Side-chain changes in a minibinder against a 4Fe-4S binding protein

The target is the 4Fe-4S binding protein from Methanonatronarchaeum.

Target sequence: MSGDVSQIKVDMESCRGCRRCEVVCSWEKSQLFGEKGVTNPRRSGVKVKSDEKDGFYSPLVCDQCTSKDCLEVCDAGAIEIDSGVVIVDFDLCSGCGACTDVCDKIWLDPEYEVAVKCDLCGDGEPRCVDACKHGVLRCV

Starting binder sequence: SLLERIIKMIEKEEVDSEMYEMVERLLKSIKNEKTVEKYVSKLKKAMKKSKDLMVRMFITFVIPFVLNHLQ

Modelled complex:
């Protein structure tokens, strides 16, 4: 069943903090705002969390969870399910931040004032998985 | 220079936590907006010279760190 990706799994023990996932995700997401040929950590739906003292790295990315608290708290109706994938509609998003209070895999973009989260790249071919050279991110 | 070393590491695909530690050291050397403009100019020049898409992506990824350091 190639091409039927429902979520991204994380094996954080292999992560080395290269942030390739952030780079390619922000490249793709920037195009949604008409900014081609750029990358920007503010526009990434995946972010590598690091602990300087322990040297651990972990990519934080939406796993398309069953509770979907982000969808429930969004009064603007901007968080919706599109072909089985929970997404943010940037045209409807008010930038209120309620979803970031209930999920640590969603971030507010301070420039465009919208919520950013992984949407499996809209086509079910996660570029972050392809970019990861250490097997940290996997499609399932 | 430190910036040139960072660019060379990116061009060799040696992008890891050590490279980002070098970026942090570069940022500590920024004392004013003239240094920011100098570093951004050099990064943009290196980006435009590269034929490798992933290298260009990483170079453009460093620019926001430099631009936002004094803010």
């Amino acid at each position: 069943m190639s091409g039927d990706v429902s979520q991204i799994k994380v094996d954080m023990e292999s992560c080395r903090g290269c942030r390739r996932c952030e780079v390619v995700c922000s490249w793709e997401k920037s195009q949604l705002f008409g900014e081609k040929g750029v990358t920007n950590p503010r526009r990434s739906g995946v972010k590598v969390k690091s602990d300087e003292k322990d040297g651990f790295y972990s990519p934080l990315v939406c796993d398309q969870c069953t509770s979907k608290d982000c969808l429930e708290v969004c009064d603007a109706g901007a968080i919706e399910i599109d072909s089985g994938v929970v997404i943010v509609d940037f045209d409807l998003c008010s930038g209120c931040g309620a979803c970031t209070d209930v999920c640590d895999k969603i971030w507010l973009d301070p420039e465009y004032e919208v919520a950013v989260k992984c949407d499996l790249c809209g086509d079910g071919e996660p570029r972050c998985v392809d970019a990861c050279k250490h097997g940290v991110l996997r499609c399932v | 220079s430190l910036l040139e070393r960072i660019i060379k590491m990116i061009e060799k695909e040696e992008v890891d936590s050590e490279m980002y530690e070098m970026v942090e050291r570069l940022l500590k050397s920024i004392k004013n907006e003239k240094t920011v403009e100098k570093y951004v100019s050099k990064l943009k020049k290196a980006m435009k010279k590269s034929k490798d898409l992933m290298v260009r992506m990483f170079i453009t990824f460093v620019i926001p760190f430099v631009l936002n350091h004094l803010q």

However plausible they seem, the structures and binding effects described here are computed predictions, not measurements.

What does Y20W/F61W do, given that binder Y20 touches the target's C18 and R19, and binder F61, on helix 4, lies against the target's R19, E22, V23, T39 and P41? Predicted binding is weaker, and the starting design remains the incumbent, the best so far. The variant has no reliable pose. Tryptophan may be too bulky at one or both sites.

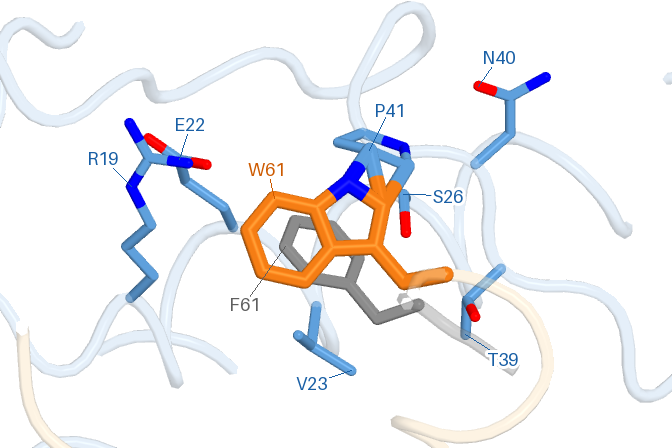
F61W, with the old side chain gray, the new one orange, and target residues including E22, V23, T39 and P41 blue. These views use one predicted model apiece and draw its polar contacts as dashes; only those that persist from model to model count as bonds in the text.

Binder L53 rests on the target's W27, so how does L53E fare? It binds more weakly in the prediction and is set aside. Its placement is uncertain, but a charged carboxylate is probably a poorer partner for the indole ring than leucine is.

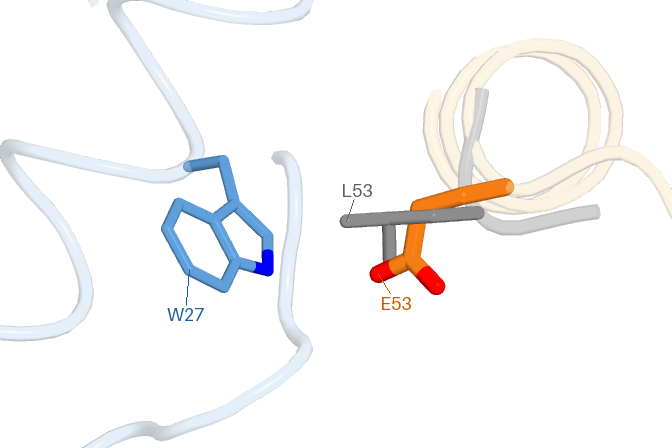
L53E beside the target's W27.

What about M57L, at a methionine that contacts the target's V23, W27 and T39 and makes a backbone hydrogen bond to T39? Modelled binding is weaker, with no dependable pose. Leucine is also hydrophobic, which suggests that methionine's reach and unbranched shape matter here.

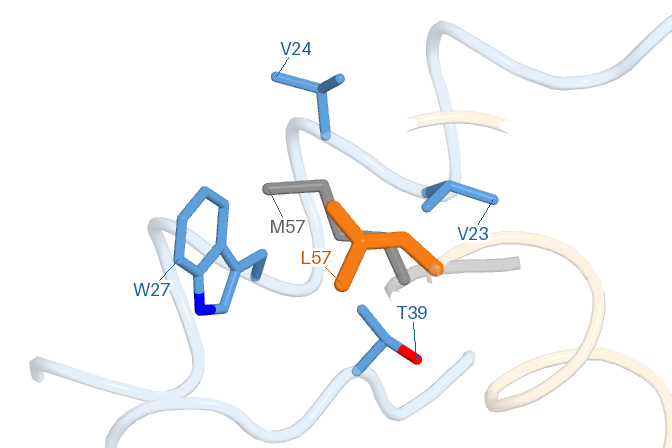
M57L among the target's V23, V24, W27 and T39.

Binder M57 and F61 both cover the target's V23 and T39, so what follows from M57V/F61V? Predicted binding is much weaker, and the binder cannot be placed with confidence. Two short valines would probably leave this patch poorly covered, though the loss cannot be divided between them.

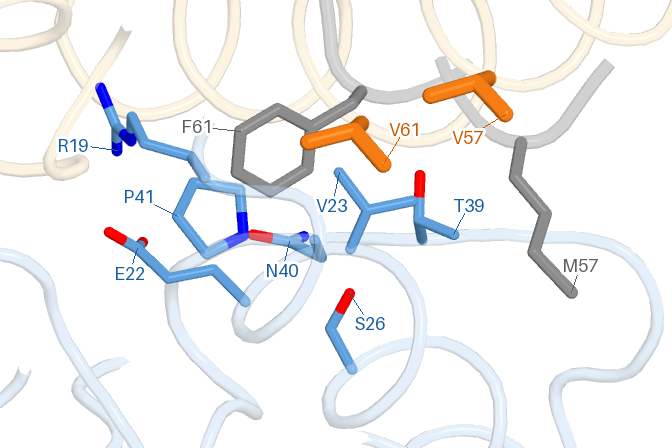
M57V/F61V laid onto the incumbent's pose, near the target's E22, V23, T39 and P41.

How does Y20T/N68Q compare, when binder Y20 hydrogen-bonds to the backbone of the target's C18 and lies along R19, while binder N68 only grazes the target's R42? Computed binding is far weaker, and the new contacts are unclear. Losing the tyrosine ring seems the likelier cause, since the other change merely lengthens an amide.

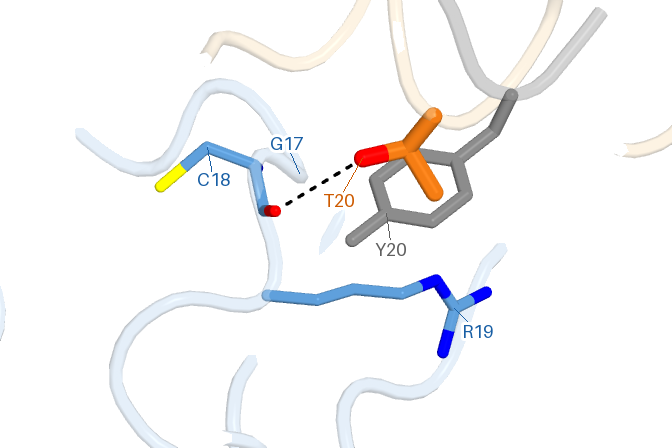
Y20T beside the target's G17, C18 and R19.

What happens with F58N, which replaces a ring lying against the target's R20 and V23 with a small amide? Predicted binding is stronger, and this variant becomes the incumbent. N58 just brushes V23. Elsewhere, binder E13 loses its backbone hydrogen bond to R20, and binder Y20 loses its contacts with the target's C18. These losses do not explain the gain, though the large ring may have hindered the seating of helix 4.

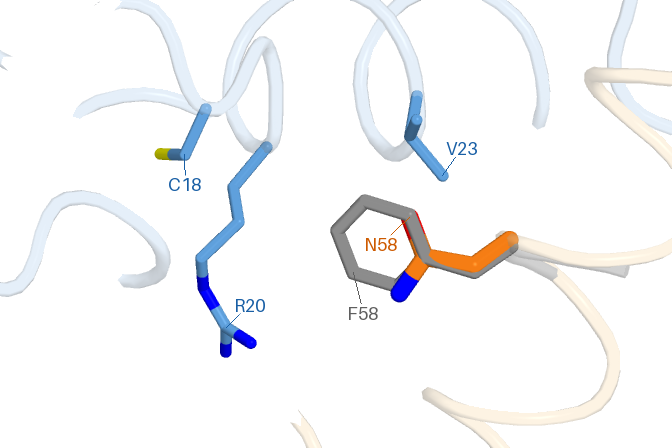
F58N near the target's C18, R20 and V23.

With N58 carried forward, what does T60S/F61V do, where binder T60 hydrogen-bonds to the target's T39 and binder F61 now touches the target's E22, V23, T39, N40 and P41? The prediction is much weaker binding, without a settled pose. Serine keeps a hydroxyl, so suspicion falls on the missing ring, although neither change is tested alone.

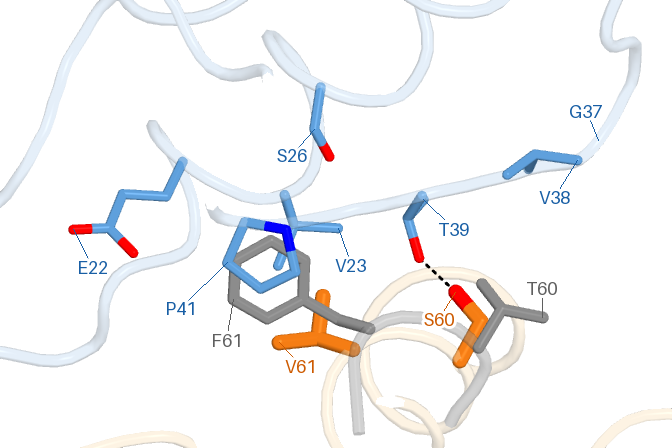
T60S/F61V with the target's E22, V23, V38, T39 and P41.

And what of E37K/T60E, which alters binder E37, a residue with no lasting target contact, along with the threonine bonded to the target's T39? Binding is predicted to be far weaker. K37 stays out of steady contact, while E60 touches the target's V38 and hydrogen-bonds to both the side chain and backbone of T39. Binder M57 also gains the target's V23 and V24. The contacts do not account for the result, though burying a charge at position 60 could be costly.

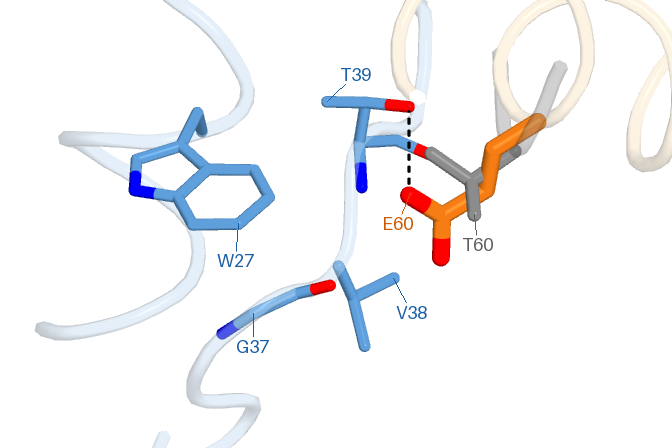
T60E near the target's W27, G37, V38 and T39.

Binder S17 hydrogen-bonds to the target's Y57, and binder Y20 leans on the target's R19, so where does S17Q/Y20E lead? It leads to much weaker modelled binding and no trustworthy pose. Glutamine may be too long for the serine's place, or glutamate may be a poor substitute for a flat ring against arginine.

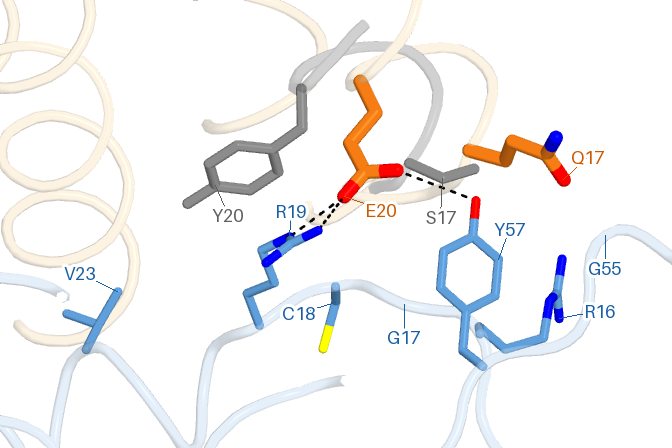
S17Q/Y20E with the target's R16, C18, R19 and Y57.

What if T60I alone replaces the hydroxyl that bonds to the target's T39? Predicted binding is much weaker, and the binder's position is unresolved. Isoleucine is branched like threonine but is larger and has no side-chain hydrogen bond to offer. Together with the glutamate variant, this hints that the site suits a small polar residue.

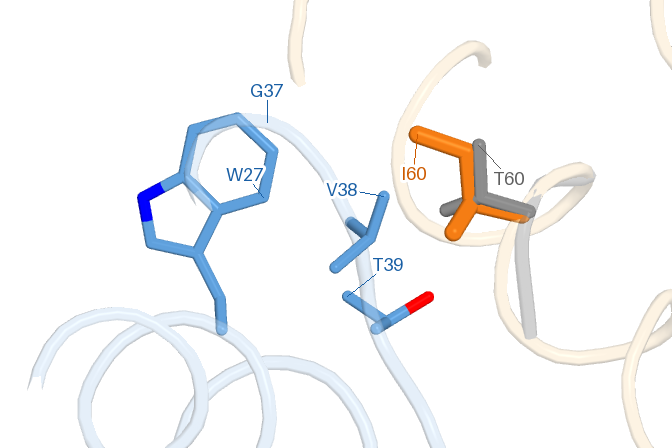
T60I laid onto the incumbent's pose, beside the target's G37, V38 and T39.

How does L53F/F61H fare, altering the leucine on the target's W27 and the ring between the target's V23 and P41? Far weaker binding is predicted, with no clear pose. Phenylalanine might crowd W27, or the smaller, more polar histidine might fill its site poorly.

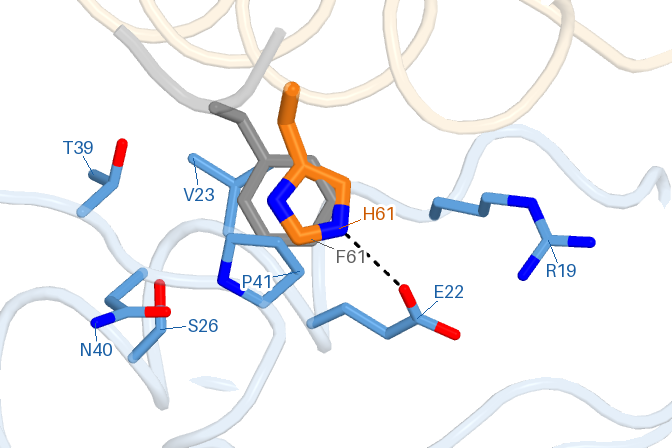
F61H among the target's E22, V23, T39 and P41.

In the incumbent, binder M54 lies across the target's R20, V23 and V24, so what does M54D bring? Computed binding is much weaker, and no arrangement is reliable. Although aspartate could in principle pair with R20, a short, charged side chain is probably ill suited to covering two valines.

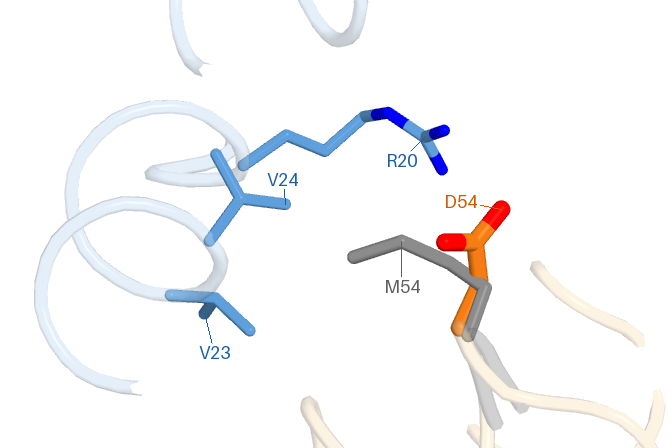
M54D laid onto the incumbent's pose, by the target's R20, V23 and V24.

What comes of M57Q/Q71R, where binder M57 sits on the target's W27 and T39, and the binder's terminal Q71 hardly reaches the target's R42? The variant is far weaker in predicted binding and cannot be positioned reliably. Glutamine has roughly methionine's length but a polar tip, which may suit this site badly. Repulsion between R71 and R42 could also contribute.

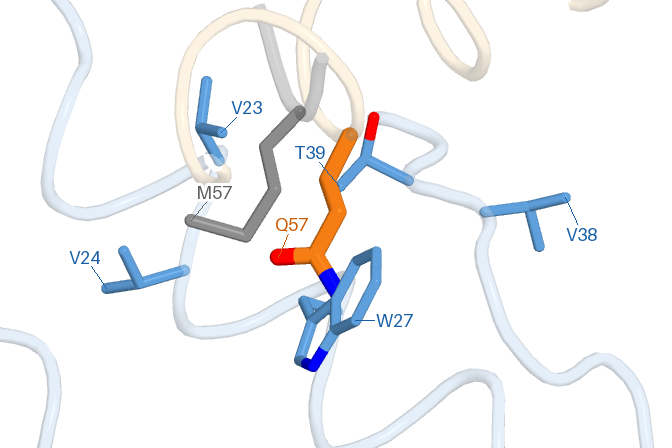
M57Q laid onto the incumbent's pose, near the target's V23, V24, W27 and T39.

Binder E13 forms a salt bridge with the target's K133, and binder P64 rests against the target's N40 and P41, so what does E13D/P64N do? Predicted binding is much stronger, and both changes join N58 in the new incumbent. D13 bridges to the target's R20 as well as K133, while N64 hydrogen-bonds to N40 and the backbone of the target's T39. Binder M57 gains the target's V23 and V24, and binder T60 trades its T39 hydrogen bond for contact with the target's V38. The added polar contacts may help, as may removing a proline from helix 4, but neither change can take the credit alone.

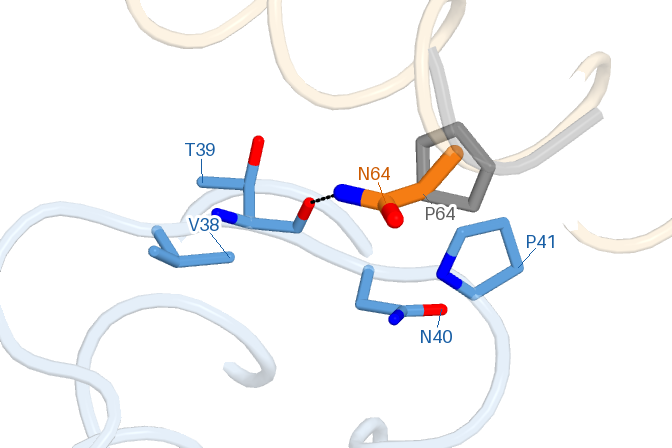
P64N beside the target's V38, T39, N40 and P41.

What about L53V/N68T, now that binder N68 hydrogen-bonds to the target's N40 and touches R42, while binder L53 still meets the target's W27? Modelled binding is weaker than the incumbent's. V53 has no steady partner, and T68 keeps R42 but loses the bond to N40. Both side chains may be too short, and a new backbone hydrogen bond from binder D13 to the target's R20 does not appear to compensate.

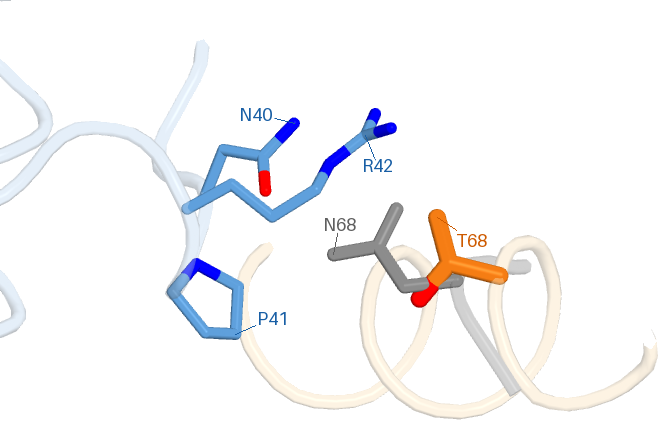
N68T near the target's N40, P41 and R42.

How does Y20D compare, putting an acid where the binder's ring lies on the target's R19? Binding comes out much weaker in the prediction. D20 still touches R19 and adds a salt bridge to it, so the contacts alone give no explanation. An exposed charge pair may be worth less than tyrosine's broad face, and aspartate tends to destabilize helices.

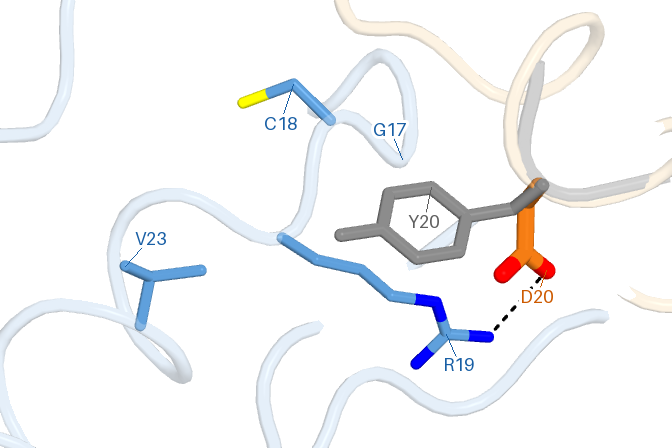
Y20D with the target's G17, C18, R19 and V23.

What does L53M/F61M do to the binder's leucine on target W27 and its ring among target E22, V23, T39, N40 and P41? Predicted binding is far weaker. Both methionines keep the same partners, although binder M54 loses the target's R20 and V23. Flexible chains may fit less snugly than the residues they replace, even when they touch the same neighbours.

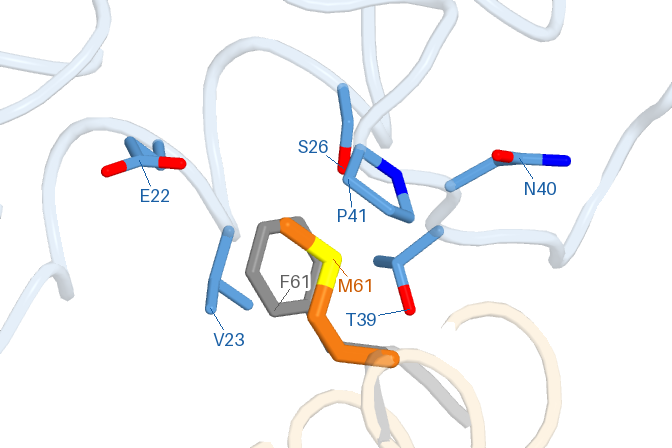
F61M among the target's E22, V23, T39, N40 and P41.

Binder M57 now spans the target's V23, V24, W27 and T39, so how does M57T fare? Much weaker binding is computed, with no convincing pose. Threonine probably cannot reach across this patch. All the replacements tried here are consistent with a preference for a long, unbranched, nonpolar side chain.

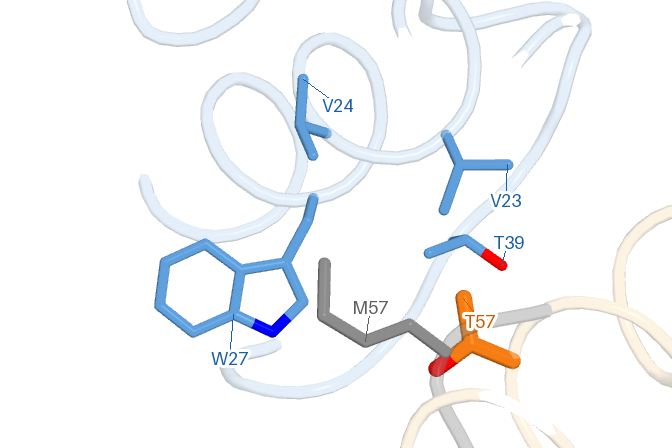
M57T near the target's V23, V24, W27 and T39.

What happens with F61Y/F65M, where binder F61 reaches the target's E22 and both rings touch the target's P41? Predicted binding is stronger, and the variant becomes the incumbent. Y61 keeps the phenylalanine's contacts and adds a hydrogen bond to E22, M65 still meets P41, and binder D13 gains a backbone hydrogen bond to the target's R20. The new hydroxyl is a plausible cause, though its effect is not separated from that of F65M.

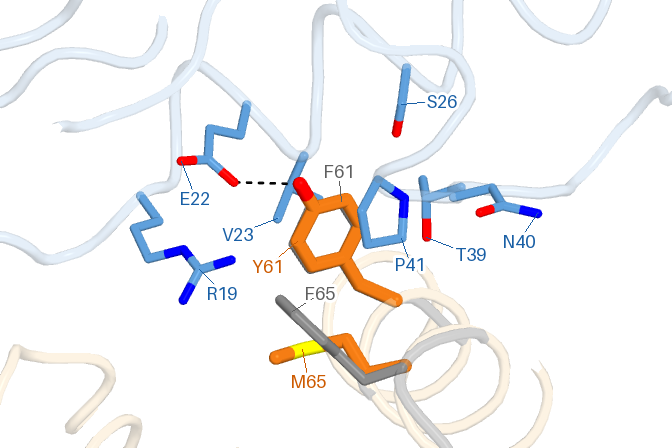
F61Y/F65M with the target's E22, V23, T39, N40 and P41.

The best design overall carries E13D/F58N/F61Y/P64N/F65M. Its predicted binding is much stronger than the starting design's, and its interface is modelled with confidence.

Final binder sequence: SLLERIIKMIEKDEVDSEMYEMVERLLKSIKNEKTVEKYVSKLKKAMKKSKDLMVRMNITYVINMVLNHLQ

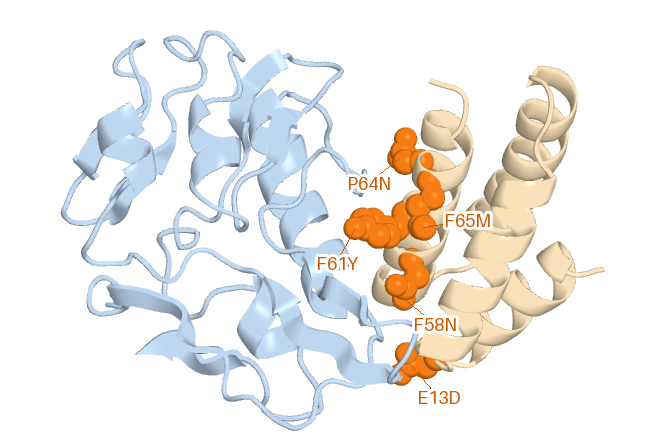
The final complex, with the target pale blue, the binder pale orange and the side chains that differ from the start shown as orange spheres.

The predictions favor a binder whose helix 4 covers the target's V23, V24 and W27 with nonpolar side chains: leucine at 53 and methionines at 54 and 57. Position 61 suits a six-membered aromatic ring, with tyrosine also bonding to the target's E22, while asparagine does better than phenylalanine at 58. Along the target's loop from V38 to R42, the favored binder has a small threonine at 60, hydrogen-bonding asparagines at 64 and 68, and methionine at 65. Outside helix 4, it sets D13 between the target's R20 and K133, S17 against the target's Y57, and Y20 on the target's R19.

The predictions argue against acids at binder positions 20, 53 and 54, larger residues at 60, and branched or polar replacements at 57. Variants with valine, histidine, methionine or tryptophan at 61 also fare worse, though each carries a second change. Keeping the nonpolar patch closely covered appears to come first, with polar contacts added around its edge.